Reading an antibody interface with a cold-shock protein

The starting design is an antibody Fv set against a cold-shock protein from Alphaproteobacteria, possibly one domain of it. All structures and binding outcomes here are computed, and none is measured in an experiment.

Target: MASHHPTYRRLTGLLRLNGRSAVLETGDGELIFLVSEDDLAPFQDQQVVAEGQMAGPDRLTLTWIAPASA

Starting design: VH: QVQLVQSGAEVRKPGASVTVSCKTSGYTFTDYNMVWVRQAPGQGLEWMGVIGRKNGITYFAQKFKGRVTLTRDTSTSTVFMELSSLRSDDTAIYYCARYFMSGDGDYIYSLLDFWGQGTLVTVSS VL: DIVMTQSPLSLPVTPGEAASISCRSSQSLLISGDNYSLDWYLQKPGQSPQLLIYLVSNRFTGVPHRFSGSGSGTEFTLKISRVEAEDVGVYYCMQNARGSTFGQGTKVEIK

Numbering runs sequentially along each chain. H: and L: mark the binder's heavy and light chains, and residues without a prefix belong to the target.

The heavy chain makes most of the contacts. CDR-H2 lies along the target strand carrying Leu31 and Phe33, while CDR-H3 reaches Thr12, Glu25 and the loop at Gly27. The light chain meets Arg16, Asp45 and Gln47. Each variant is compared with the parent sequence, meaning the best design so far.

(1) H:Ile108 in CDR-H3 rests against Gly13, Leu14, Glu25 and Gly27, and its backbone hydrogen-bonds to Gln47. What does H:Ile108→Ala do to binding? Prediction: Negative, and strongly so. The variant has no reliable pose. A lone methyl group is probably too short to engage this patch.

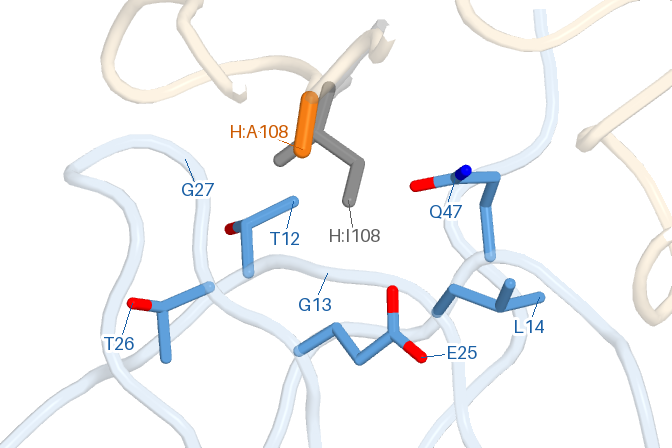
H:Ile108→Ala near Gly13, Leu14, Glu25 and Gly27, with the old side chain gray, the new one orange and target residues blue. Throughout, dashed lines are the polar contacts of just the one model drawn; the text counts only contacts that most of the models share.

(2) H:Ser102 in CDR-H3 only grazes Gly27. Does H:Ser102→Leu make the binder stick better? Prediction: No, it makes binding much worse. No dependable pose emerges. Leucine may crowd the loop, though so faint a contact explains little.

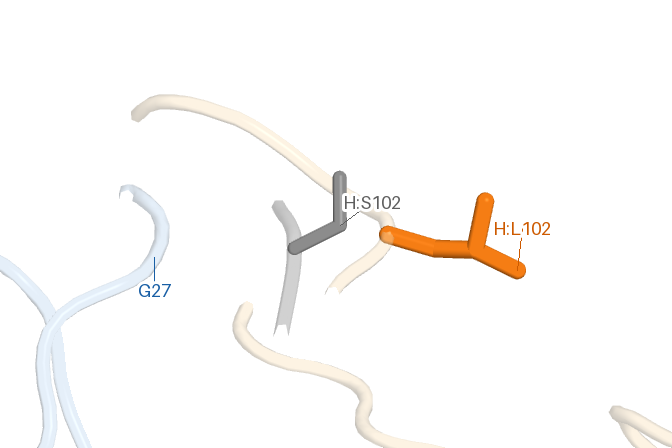
H:Ser102→Leu beside Gly27.

(3) H:Asn33 in CDR-H1 hydrogen-bonds to the backbone of Gly29. Would the H:Asn33→Gln variant bind less well than the parent sequence? Prediction: Yes, far less well. Its placement is uncertain. Glutamine keeps the amide but adds a carbon, which could carry that amide past its partner.

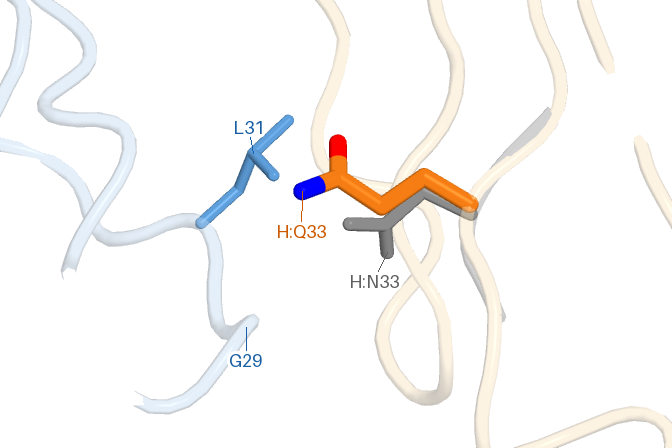
H:Asn33→Gln near Gly29 and Leu31, with the variant laid onto the parent's pose.

(4) H:Ile57 in CDR-H2 sits against Val23, Leu31, Ile32, Phe33 and Asp58. True or false: H:Ile57→Leu weakens binding. Prediction: True, it becomes weaker. Leucine keeps Val23, Leu31 and Phe33 but loses Ile32 and Asp58. The two side chains are isomers, so this largely nonpolar patch seems sensitive to shape.

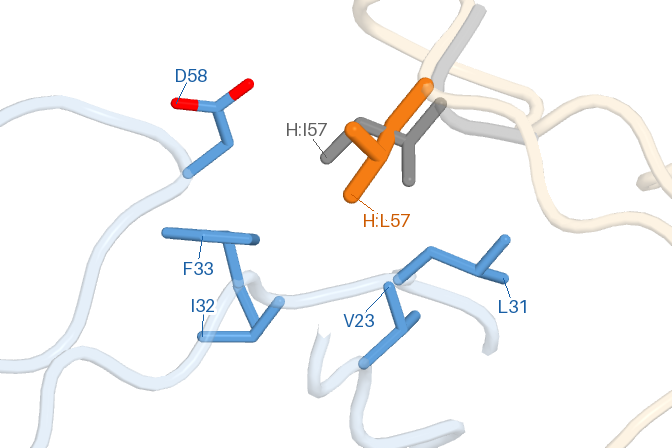
H:Ile57→Leu among Val23, Leu31, Ile32, Phe33 and Asp58.

(5) H:Lys54 in CDR-H2 brushes Glu30. If H:Lys54→Tyr were the only change, would binding remain the same? Prediction: No, it would fall sharply. The variant finds no convincing pose. Trading a flexible, positive side chain for a bulky ring may be costly beside an acidic residue.

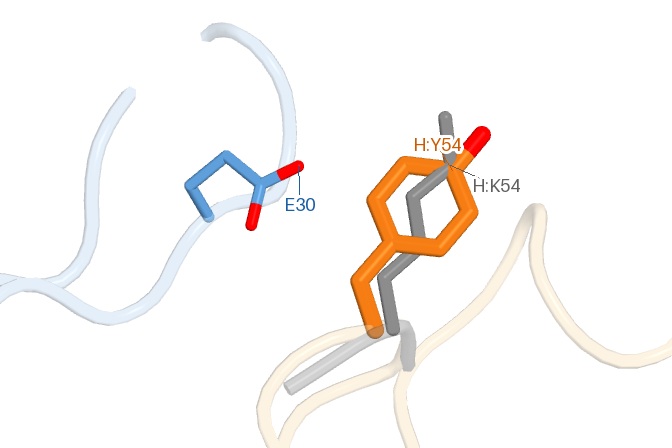
H:Lys54→Tyr beside Glu30.

(6) L:Arg98 in CDR-L3 shares a backbone-to-backbone hydrogen bond with Asp45. Does the L:Arg98→Leu variant hold onto the target as well as before? Prediction: No, it holds on much less well. The pose becomes unreliable. Leucine could make the same backbone bond, so that contact does not explain the drop, but losing a positive charge near Asp45 might.

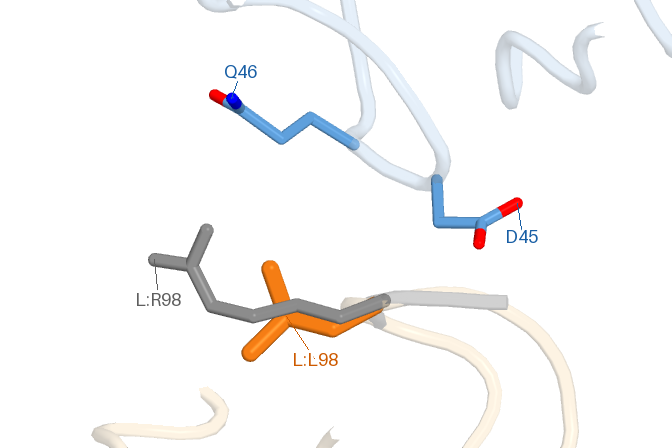
L:Arg98→Leu near Asp45 and Gln46.

(7) Its neighbor L:Gly99 also bonds with Asp45 through both backbones. What is the effect of L:Gly99→Glu on binding? Prediction: Negative, by a wide margin. No trustworthy pose results. Glutamate may repel Asp45, which already has L:Asp1 nearby, or the loop may need glycine's flexibility.

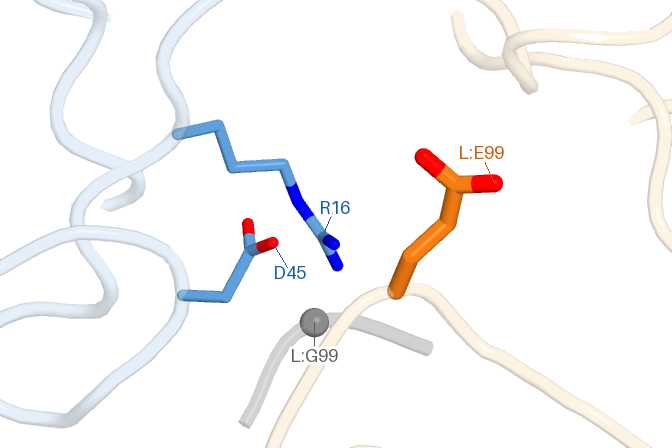
L:Gly99→Glu near Arg16 and Asp45.

(8) H:Asn55 in CDR-H2 hydrogen-bonds to the backbone of Leu31. Does H:Asn55→Leu give a better grip on the target? Prediction: No, it gives a much poorer one. The variant cannot be placed with confidence. Leucine is similar in size, but its side chain cannot hydrogen-bond, which probably leaves that backbone group without a partner.

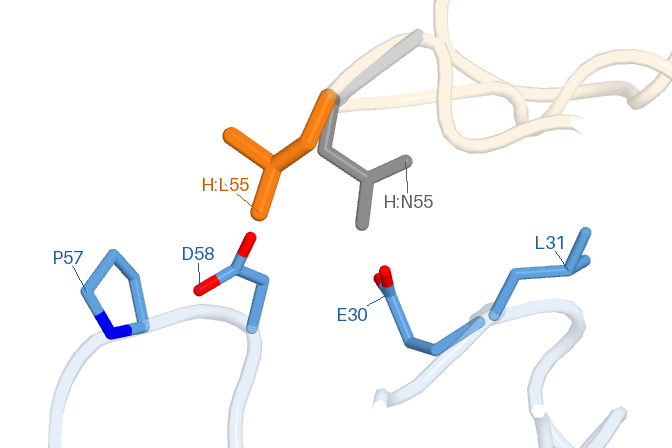
H:Asn55→Leu near Glu30, Leu31, Pro57 and Asp58.

(9) L:Ala97 in CDR-L3 lightly touches Leu14, Asp45, Gln46 and Gln47. Would the L:Ala97→Tyr variant bind less well than the parent sequence? Prediction: Yes, less well. No firm pose appears. With several target residues already close, there may be little room for a ring.

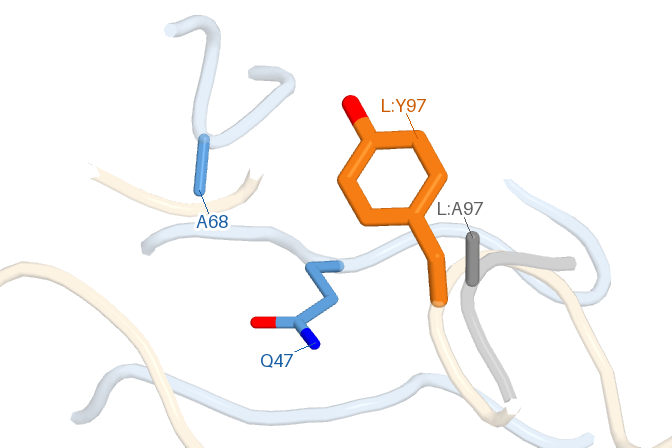
L:Ala97→Tyr near Gln47 and Ala68.

(10) H:Gly103 in CDR-H3 just reaches Gly27. True or false: H:Gly103→Asn makes a weaker binder. Prediction: True, it becomes much weaker. The pose is left in doubt. The slight contact is no explanation by itself, but a side chain may hinder the loop's bend or its close approach.

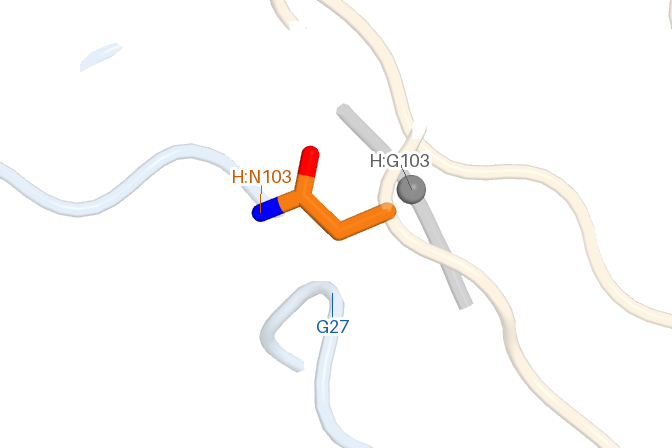
H:Gly103→Asn beside Gly27.

(11) H:Met101 in CDR-H3 lies against Glu25, Gly29 and Leu31. With H:Met101→Ser as the only difference, would binding stay the same? Prediction: Yes, about the same. Serine merely skims Glu25, Thr26, Gly27 and Gly29. H:Ser102 gains a backbone bond with Gly27, and H:Ile108 picks up Thr26 but loses Leu14. H:Arg53 loses its bond to Gly29, and H:Ile57 its contact with Ile32. Gains and losses apparently balance, and the parent sequence remains the starting design.

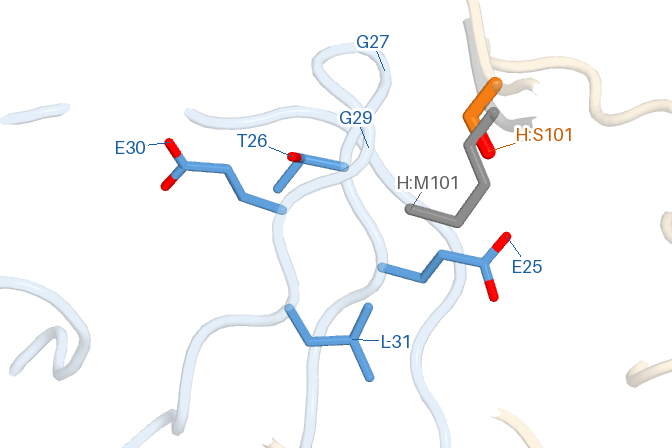
H:Met101→Ser near Glu25, Gly27, Gly29 and Leu31.

(12) H:Ile108 still contacts Gly13, Leu14, Glu25 and Gly27, with its backbone bonded to Gln47. Does the H:Ile108→Thr variant hold on as well as before? Prediction: Yes, and even better. Threonine hydrogen-bonds to the backbones of Thr12 and Gly27, rests against Thr26 and Gly27, and keeps the Gln47 bond. Elsewhere, H:Met101 gains Glu30 and L:Gly99 loses its bond with Asp45. Threonine branches like isoleucine, and its hydroxyl probably suits the exposed backbone here, whereas alanine offers neither feature. This variant becomes the parent sequence.

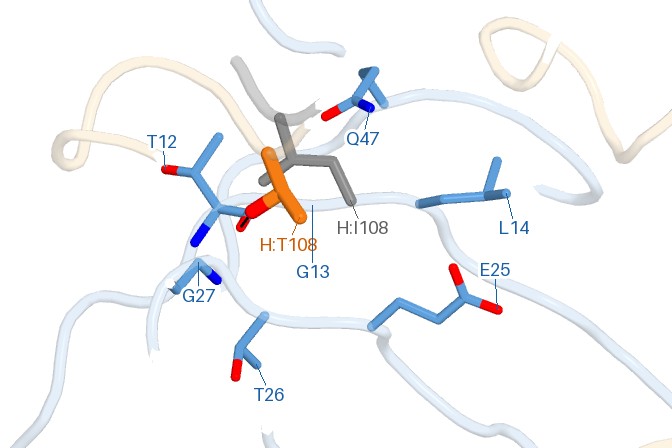
H:Ile108→Thr near Thr12, Thr26, Gly27 and Gln47.

(13) H:Gly52 in CDR-H2 makes only glancing contact with Leu31. How does H:Gly52→Ile affect binding? Prediction: Negatively, and severely so. There is no credible pose. A branched side chain may not fit between this loop and the target strand.

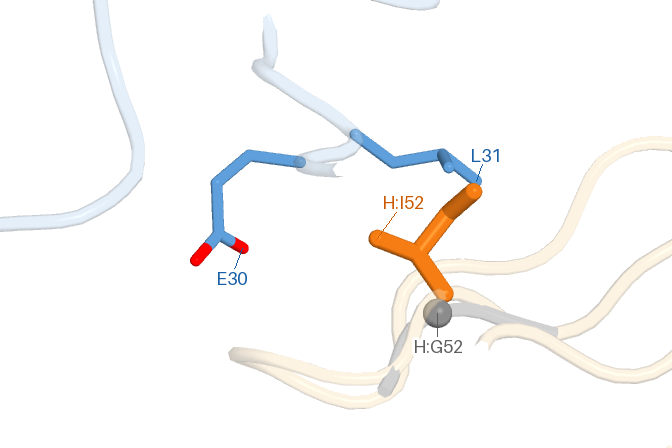
H:Gly52→Ile near Glu30 and Leu31, with the variant laid onto the parent's pose.

(14) H:Arg53 in CDR-H2 hydrogen-bonds to the backbones of Asp28 and Gly29, leans on Gly29 and forms a salt bridge with Glu30. Does H:Arg53→Ile make the binder stick better? Prediction: Yes, it improves binding greatly. Isoleucine makes no lasting contact with the target, so the contacts do not explain the gain. It may steady the loop, or arginine's bonds may not repay the cost of immobilizing a long, charged side chain. The parent sequence now carries H:Arg53→Ile/H:Ile108→Thr.

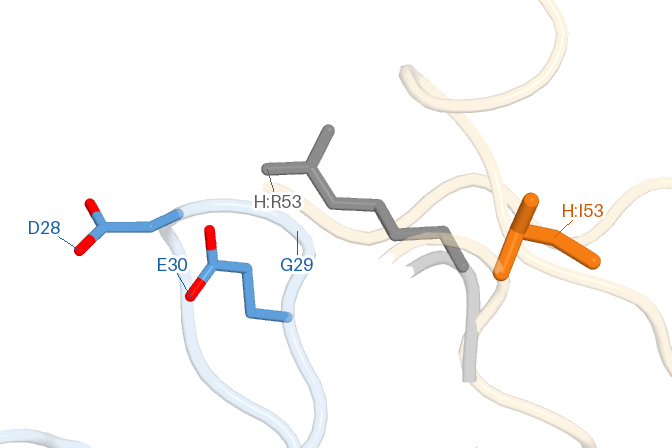
H:Arg53→Ile near Asp28, Gly29 and Glu30.

(15) H:Val50 in CDR-H2 nestles against Leu31. Would the H:Val50→Tyr variant bind less well than the parent sequence? Prediction: Yes, far less well. No well-defined pose is found. Tyrosine probably overfills a space that valine fits.

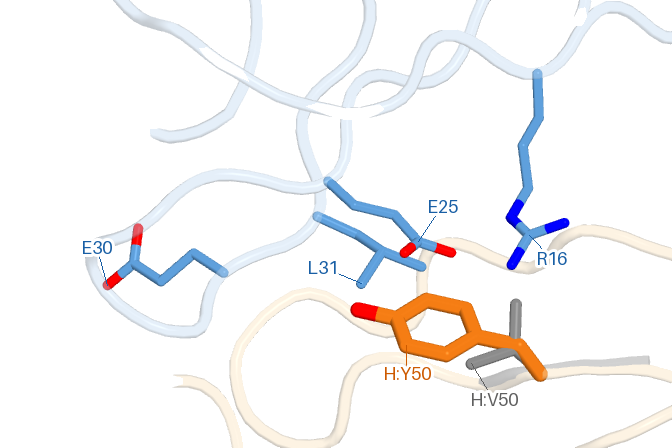
H:Val50→Tyr near Arg16, Glu25 and Leu31, with the variant laid onto the parent's pose.

(16) H:Ile57 still lies against Val23, Leu31, Ile32, Phe33 and Asp58. True or false: H:Ile57→Thr weakens binding. Prediction: True, it becomes much weaker. Threonine keeps Val23, Leu31 and Phe33 and hydrogen-bonds to the Leu31 backbone, but like leucine it loses Ile32 and Asp58. Elsewhere, H:Lys65 gains a bond to Asn18, L:Arg98 settles against Asp45 and L:Asp1 moves away from it, while H:Gly103 and H:Gly105 lose backbone bonds to Gly27 and Arg10. This patch seems to need both isoleucine's shape and its nonpolar bulk.

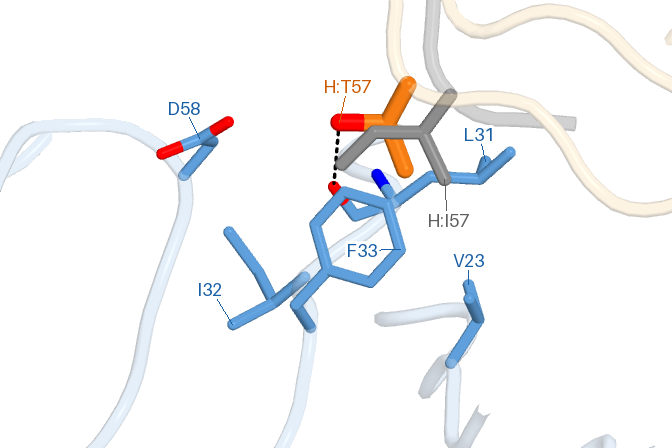
H:Ile57→Thr among Val23, Leu31, Ile32, Phe33 and Asp58.

The best design overall is H:Arg53→Ile/H:Ile108→Thr. It is predicted to bind far better than the start, with a confidently modelled interface.

Final design: VH: QVQLVQSGAEVRKPGASVTVSCKTSGYTFTDYNMVWVRQAPGQGLEWMGVIGIKNGITYFAQKFKGRVTLTRDTSTSTVFMELSSLRSDDTAIYYCARYFMSGDGDYTYSLLDFWGQGTLVTVSS VL: DIVMTQSPLSLPVTPGEAASISCRSSQSLLISGDNYSLDWYLQKPGQSPQLLIYLVSNRFTGVPHRFSGSGSGTEFTLKISRVEAEDVGVYYCMQNARGSTFGQGTKVEIK

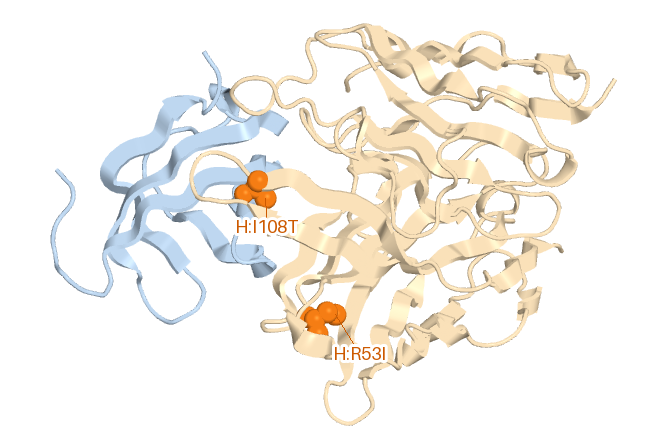
The whole final complex, with the target pale blue, the binder pale orange and the side chains that differ from the start as orange spheres.

For this target, the predictions favor closely fitted nonpolar side chains around Leu31: isoleucine at H:57, which also covers Val23 and Phe33, and valine at H:50. Exposed target backbone is best met by short polar side chains, with H:Asn33 at Gly29, H:Asn55 at Leu31, and H:Thr108 at Thr12 and Gly27. In the final model, H:Tyr99 bonds to Arg16 and Glu25, and H:Trp47, H:Tyr59 and L:Ser100 also meet Arg16, though none of these is tested by mutation.

The predictions favor keeping positive charge at H:Lys54, which forms a salt bridge with Glu30 in the final model, and at L:Arg98. Charge is not preferred everywhere, since isoleucine outperforms arginine at H:53 without steadily touching the target. Position H:101 accepts either methionine or serine.

The computed results argue against adding bulk at H:Gly52, H:Ser102, H:Gly103 or L:Ala97, placing an acid at L:99 beside Asp45, or cutting H:108 back to alanine. On this surface, a light contact seldom appears to mean spare room.